Nanobody design against a bacterial Cox17-like copper metallochaperone

Target, from Xanthomonadales: MNVALLRGLAVALSLMAGTEVHAAGRLTVEDAWIRAAPPGAMMLAGYMVLGNAGDAPVVLAAADSDAFGEVSMHRTVEEHGVARMRPLERVSVAPGQRVVFAPGGMHLMLMQPKRALHAGDRVTIRLMQTDGAATPVEFAVR

Starting nanobody, numbered sequentially: QVQLQESGGGLVQAGGSLRLSCAASGNTRIIVVMGWYRQAPGKEREFVAAITDGGITNYADSVKGRFTISRDNAKNTVYLQMNSLKPEDTAVYYCASNFGEYWGQGTQVTVSS

Predicted starting complex, target first:
Amino acid sequence: MNVALLRGLAVALSLMAGTEVHAAGRLTVEDAWIRAAPPGAMMLAGYMVLGNAGDAPVVLAAADSDAFGEVSMHRTVEEHGVARMRPLERVSVAPGQRVVFAPGGMHLMLMQPKRALHAGDRVTIRLMQTDGAATPVEFAVR
Amino acid sequence: QVQLQESGGGLVQAGGSLRLSCAASGNTRIIVVMGWYRQAPGKEREFVAAITDGGITNYADSVKGRFTISRDNAKNTVYLQMNSLKPEDTAVYYCASNFGEYWGQGTQVTVSS
Repeated sequence: MNVALLRGLAVALSLMAGTEVHAAGRLTVEDAWIRAAPPGAMMLAGYMVLGNAGDAPVVLAAADSDAFGEVSMHRTVEEHGVARMRPLERVSVAPGQRVVFAPGGMHLMLMQPKRALHAGDRVTIRLMQTDGAATPVEFAVR
Repeated sequence: QVQLQESGGGLVQAGGSLRLSCAASGNTRIIVVMGWYRQAPGKEREFVAAITDGGITNYADSVKGRFTISRDNAKNTVYLQMNSLKPEDTAVYYCASNFGEYWGQGTQVTVSS
């Protein structure tokens, strides 16, 4: 039996105990819906609640869908007593944060629908992060 | 609450013109899109035109070149100028705001041949 395998490693392991864990964002989406509109509507609104179950920020930069010609993020602001839509180039979701898209606030603007959308239909919209990740989300038309 | 009131409907001969107005009242500080829809008897309500707070407009193909939507933000009013009217433009015209969240009661447009 070779007993030369015993080693004292305590000091070296103590110095290496600070292993780094890379922080990662994890986008979550709840309550995703589209407001139903009469046939031929060229602009619809989508709403959702964003969360982040990870430990690093998630940054959305774009959205698209096969059901629409264009999808963009906007917010409603009041300027000089008048409501204005302002584009959101990016939306950051910190770890544990909830970011709400709701009527009167932030929304997805859904342009040029490629088919008629009725209450009860489901539509996939992809949310695209600055790091290249894409999250497909099912939206219920209401 | 937002309330929408249409006006300017009526009877007009084919080839004629008509201008509809839609005045918004109540909590108008949340209105970012206004538009027009129409419903002919026995048909579904359909899109006509919409305008954003920034002046971006969209039109149904059936009205492009004949209808013009405009908005006076200071008066919270949207207008639909309808030129070269055809009998198939006969419908109840509805004002709507914020992607169909709020609707007016409608105004009748009748185009006779």

All structures and binding effects described here come from computer predictions, not measurements.

1. What happens when the starting binder takes Arg29 to Tyr and Val32 to Ile in CDR1, plus Asn58 to Phe in CDR2? Result: Predicted affinity is higher, and this becomes the running best. Position 29 trades a salt bridge with target Glu78 for a backbone hydrogen bond with Ala83, while Ile32 loses target Arg84. Phe58 extends its contact from target Met42 to Met43 and Met111. An aromatic ring plausibly suits these methionines, though no mutation is isolated.

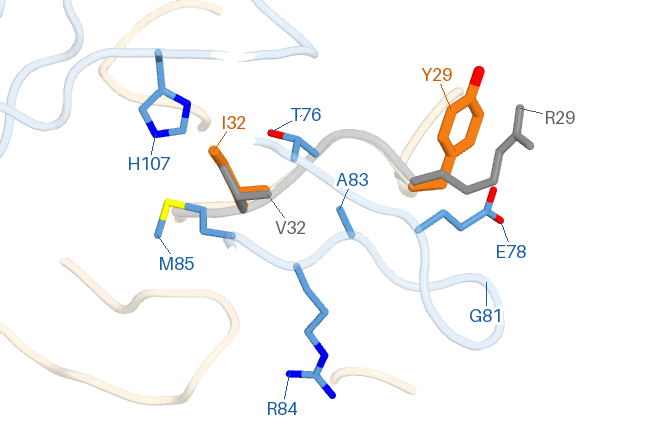
Val32 to Ile and Arg29 to Tyr near target Glu78, Ala83 and Met85, with old side chains gray, new ones orange and target residues blue. The close-ups each come from a single predicted structure, whose polar contacts are dashed; the discussion ignores those that don't recur across predictions.

2. How does the binder fare with Val33 to Pro in CDR1 and Gly100 to Leu in CDR3? Result: The pair is expected to help and is carried forward. Pro33 keeps target Met85 and adds Met43. Leu100 rests against target Ala37, whereas glycine only grazed Arg35. Added nonpolar contact may explain the gain, although neighboring contacts also shift.

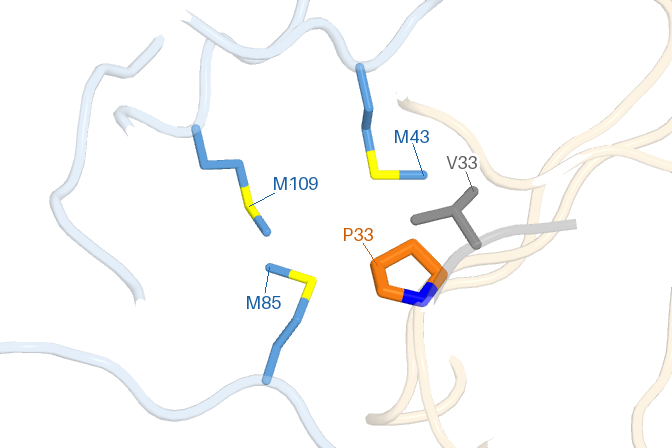
Val33 to Pro beside target Met43, Met85 and Met109.

3. What follows from Tyr29 to Asn in CDR1 and Leu100 to Arg in CDR3? Result: The variant scores far below the running best and is dropped. It cannot be placed reliably on the target. Tyr29 had contacted target Gly81, Val82 and Ala83, and Leu100 had touched Ala37. Arginine may suit that nonpolar spot poorly, but either mutation could be responsible.

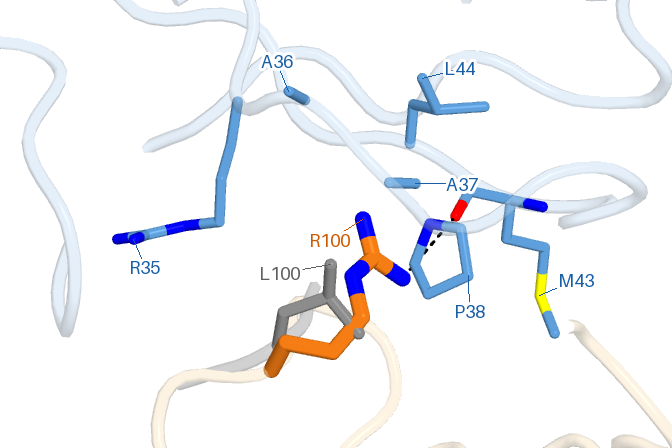
Leu100 to Arg near target Arg35, Ala37 and Pro38.

4. What is the effect of Asn27 to Asp in CDR1 and Glu101 to Met in CDR3? Result: Predicted affinity is about the same, so the running best stands. Position 27 loses a faint contact with target Gly81, and Met101, like the glutamate, only brushes target Arg35 and Pro103. Little contact seems to be at stake.

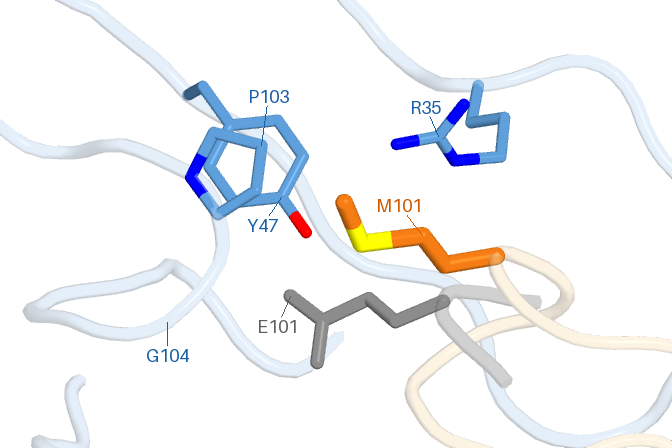
Glu101 to Met near target Arg35, Tyr47 and Pro103.

5. How do Ile31 to Gly in CDR1 and Glu101 to Arg in CDR3 affect the design? Result: The predicted effect is positive, and both are kept. Gly31 gives up contact with target Val82 and Arg84 but retains the backbone hydrogen bond with Ala83. Arg101 lies against target Arg35 and Pro103, and binder Tyr37 gains target Ala41. Closer packing may offset the repulsion between the arginines, but the contacts do not clearly explain the improvement.

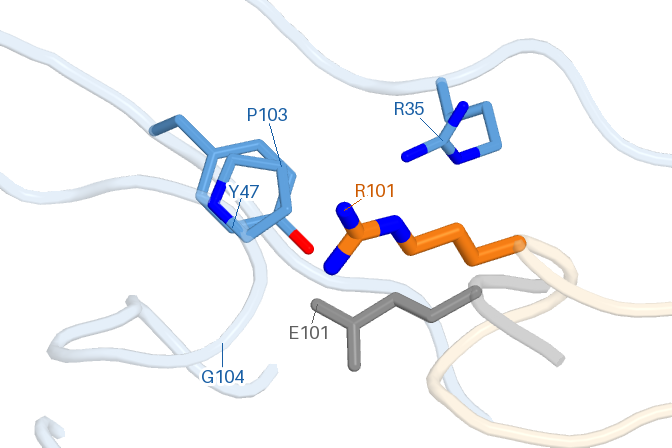
Glu101 to Arg beside target Arg35, Pro103 and Gly104.

6. What comes of Gly31 to Leu in CDR1 with Arg101 to Glu in CDR3? Result: The variant scores level with the running best and is not adopted. Leu31 loses the hydrogen bond with target Ala83. Glu101 touches target Arg35 without the like-charge pairing, but loses Pro103. These effects may cancel, or each may be small.

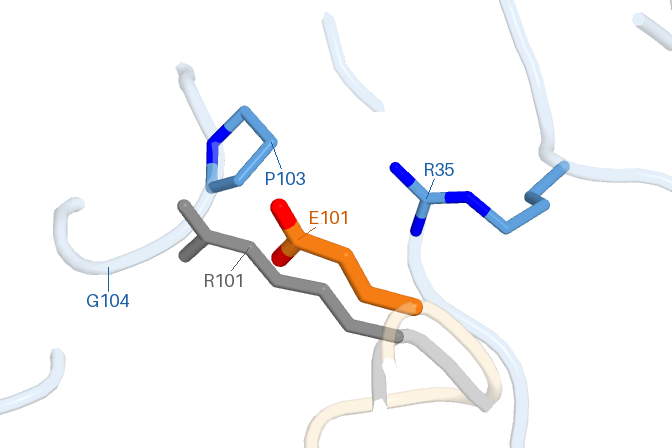
Arg101 to Glu near target Arg35 and Pro103.

7. How does CDR1 respond to Gly31 to Trp and Pro33 to Lys? Result: Predicted affinity is far lower, and both are discarded. No dependable binding arrangement emerges. Lysine would bring a charge where Pro33 meets target Met43 and Met85, and tryptophan would add bulk near Ala83. Either could disrupt the fit.

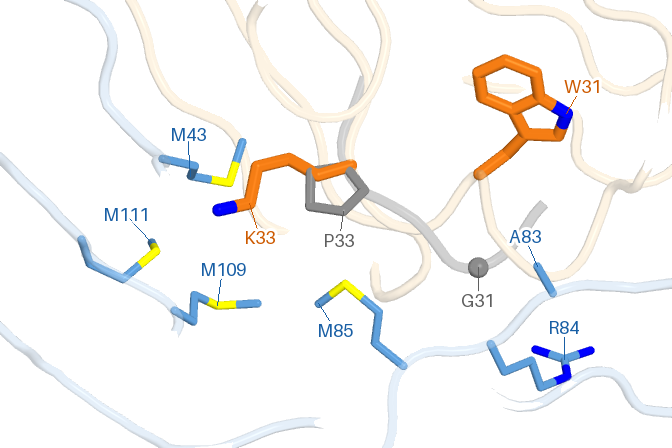
Pro33 to Lys and Gly31 to Trp, laid onto the earlier design's pose, near target Met43, Ala83 and Met85.

8. What do Phe58 to His in CDR2 and Phe99 to Leu in CDR3 do? Result: They are expected to hurt greatly and are not kept. His58 retains target Met42 but loses Met111. Leu99 gains a hydrogen bond from its backbone to target Arg35, yet loses Met43, Leu44 and Met109. Both smaller side chains cover less hydrophobic surface, a likely cause.

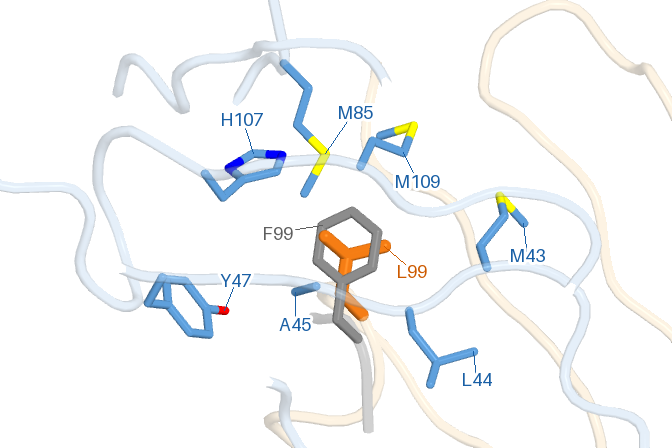
Phe99 to Leu among target Met43, Leu44, His107 and Met109.

9. How does the design fare with Gly31 to Met in CDR1 and Phe99 to Trp in CDR3? Result: It scores below the running best, which stays. Trp99 touches the same target residues as phenylalanine, so its larger ring reaches nothing new. Met31 loses the hydrogen bond with target Ala83, and binder Arg101 loses target Pro103. Similar losses accompany trial 6's neutral outcome, so the tryptophan's fit is a possible cause.

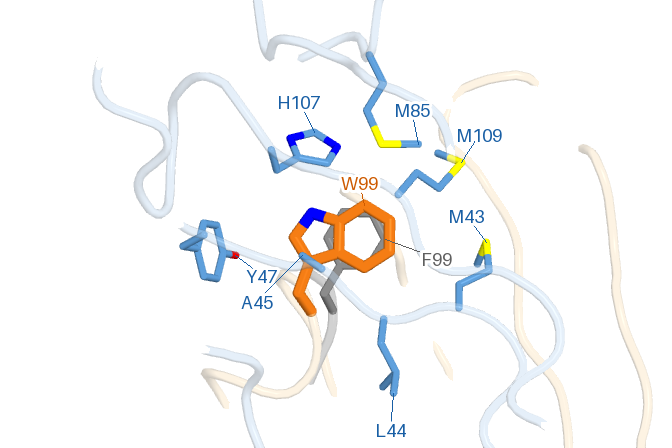
Phe99 to Trp among target Met43, Ala45, Met85 and His107.

10. What happens with Tyr29 to Phe in CDR1, plus Ala50 to Val and Thr52 to Ser in and around CDR2? Result: The predicted effect is neutral, leaving the running best in place. Position 29 skims target Ala83 with either ring. Val50 meets target Met43 more fully and Ser52 keeps that contact, while binder Ile32 loses target Met85. These modest substitutions appear tolerated together.

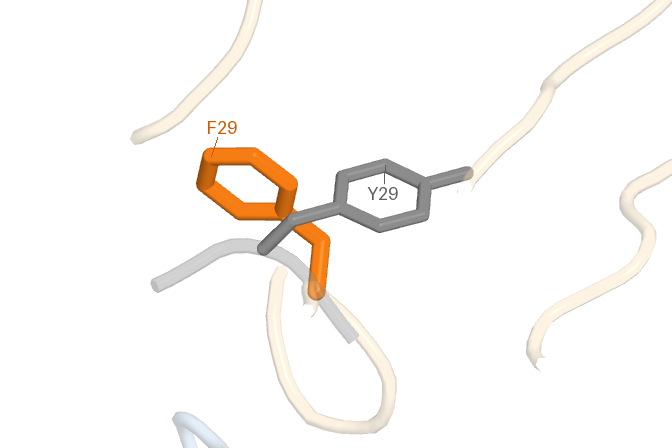
Tyr29 to Phe, with no target residue close enough to be drawn.

11. What is the outcome of Thr52 to Ser with Asp53 to Phe, both in CDR2? Result: The predicted effect is strongly negative, and neither is retained. The complex cannot be modelled with confidence. Thr52 had rested on target Met43, and Asp53 had lightly touched Met85. Since Ser52 is tolerated in trial 10, the bulky Phe53 is the likelier cause.

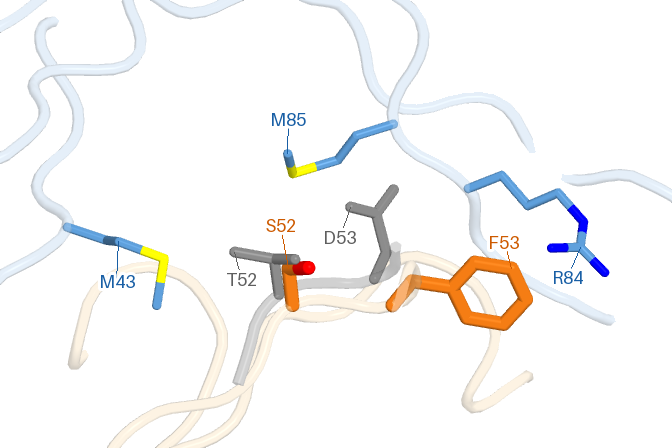
Asp53 to Phe and Thr52 to Ser, laid onto the earlier design's pose, near target Met43, Arg84 and Met85.

12. How does CDR3 take Phe99 to Tyr and Arg101 to Lys? Result: Predicted affinity is much lower, so the running best holds. The binder's placement becomes uncertain. Lysine preserves the charge next to target Arg35, whereas tyrosine adds a hydroxyl to a ring surrounded by target Met43, Leu44, Ala45, Met85, His107 and Met109. Burying that polar group may be costly, though it is not tested alone.

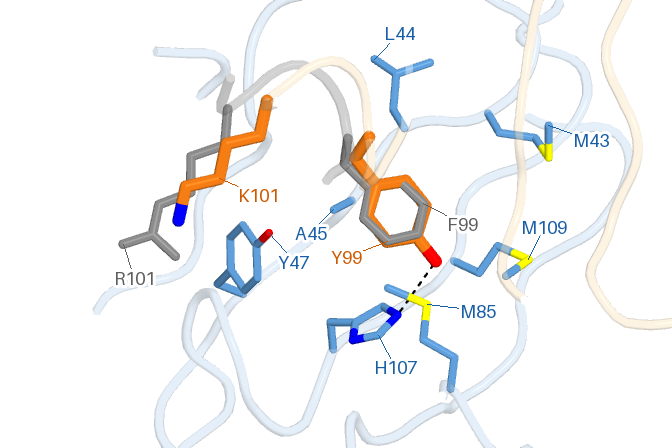
Phe99 to Tyr, from the variant also carrying Arg101 to Lys, among target Met43, Met85, His107 and Met109.

13. What follows from Ile30 to Leu in CDR1, with Phe99 to Leu and Arg101 to Ala in CDR3? Result: This combination scores far below the running best and is set aside. Leu30 loosens contact with target Val82, and Ala101 hardly reaches target Arg35. Leu99 again bonds through its backbone to Arg35, but loses target Met43, Leu44 and His107. The parallel with trial 8 suggests that leucine underfills this site.

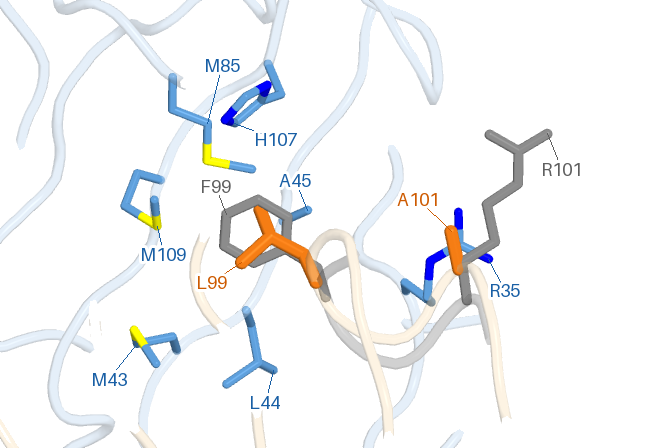
Phe99 to Leu and Arg101 to Ala near target Arg35, Met43 and His107.

14. What is the effect of Ala50 to Pro at the edge of CDR2 and Arg101 to Ser in CDR3? Result: The pair is expected to hurt badly and is dropped. No trustworthy pose is found. Ala50 had only grazed target Met43, so proline may act by distorting the binder's own strand. Serine may also be too short to replace arginine against target Arg35 and Pro103.

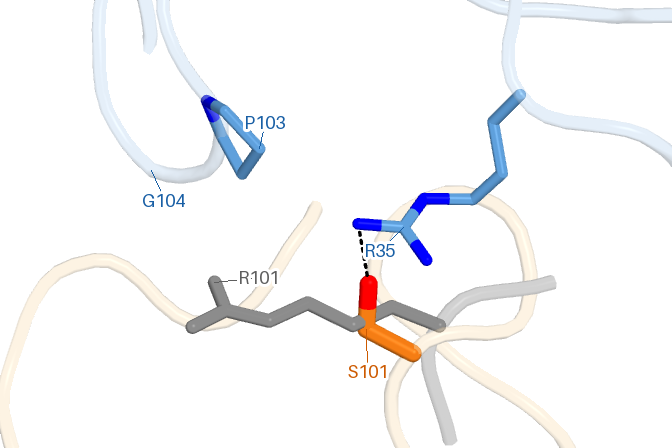
Arg101 to Ser near target Arg35, Pro103 and Gly104.

15. What do Tyr29 to Leu in CDR1 and Asn98 to Asp in CDR3 do? Result: Predicted affinity is higher, making this the running best. Leu29 loses tyrosine's slight contact with target Ala83. Asp98 brushes target Gly104, where asparagine had no lasting contact, and binder Asp53 settles against target Met85. These small shifts do not clearly account for the gain.

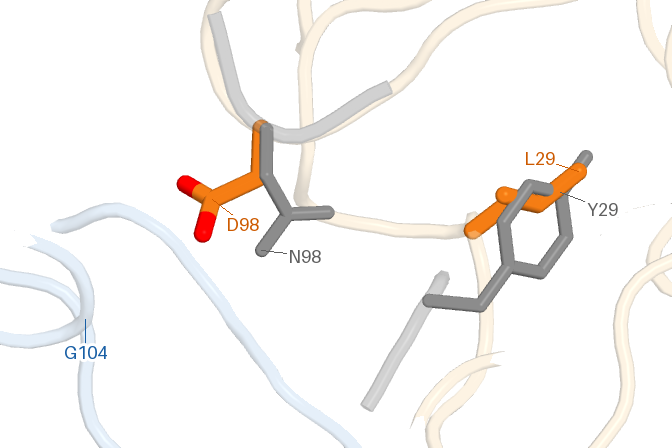
Tyr29 to Leu and Asn98 to Asp, with target Gly104 drawn.

16. How does the binder fare with Ala50 to Tyr at the edge of CDR2 and Arg101 to Val in CDR3? Result: The predicted effect is strongly negative, and the running best is unchanged. Tyr50 presses on target Met43, while binder Thr52, Asp53 and Phe58 lose target Met43, Met85 and Gln112, respectively. Val101 keeps target Arg35 but loses Pro103. The large ring may displace its neighbors, though valine could contribute.

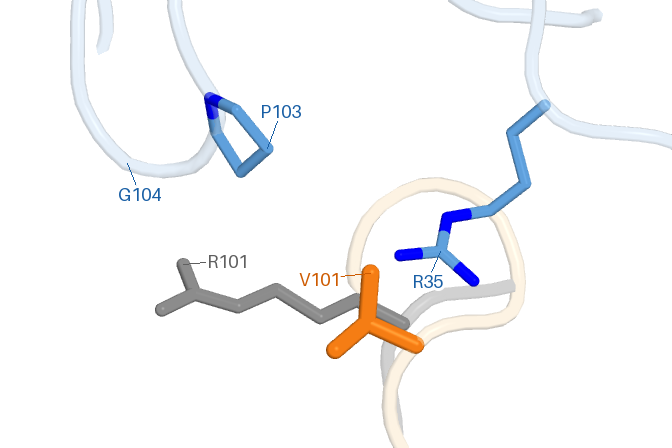
Arg101 to Val near target Arg35, Pro103 and Gly104.

The best design overall comes from trial 15 and carries the mutations of trials 1, 2, 5 and 15. Its interface is modelled confidently, and its predicted affinity is far higher than the starting binder's.

Final sequence: QVQLQESGGGLVQAGGSLRLSCAASGNTLIGIPMGWYRQAPGKEREFVAAITDGGITFYADSVKGRFTISRDNAKNTVYLQMNSLKPEDTAVYYCASDFLRYWGQGTQVTVSS

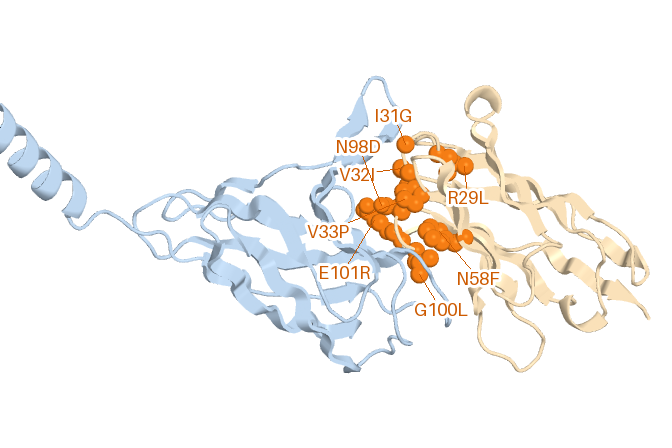
The whole final complex, with the target pale blue, the binder pale orange and side chains that differ from the start as orange spheres.

The predictions favor nonpolar contact with this target's methionine-rich surface. Binder Phe99 is central, touching target Met43, Leu44, Ala45, Met85, His107 and Met109. Binder Pro33 adds a compact ring against target Met43 and Met85, Phe58 covers Met42 and Met111, and Leu100 meets Ala37. The binder's framework residues Tyr37, Glu44, Arg45, Phe47 and Trp103, never varied, hold the target loop from Pro38 to Met42. Binder Gly31 supplies a backbone hydrogen bond, finally with target Met85.

At the edges, the predictions accept varied side chains at binder position 29 and long ones of differing charge at 101. They disfavor variants that replace Phe99 or Phe58, put a positive charge at 33 or 100, add an aromatic ring at 50 or 53, place proline at 50, or shorten 101 to Ala, Ser or Val. Because every trial combines mutations, these individual preferences remain inferences.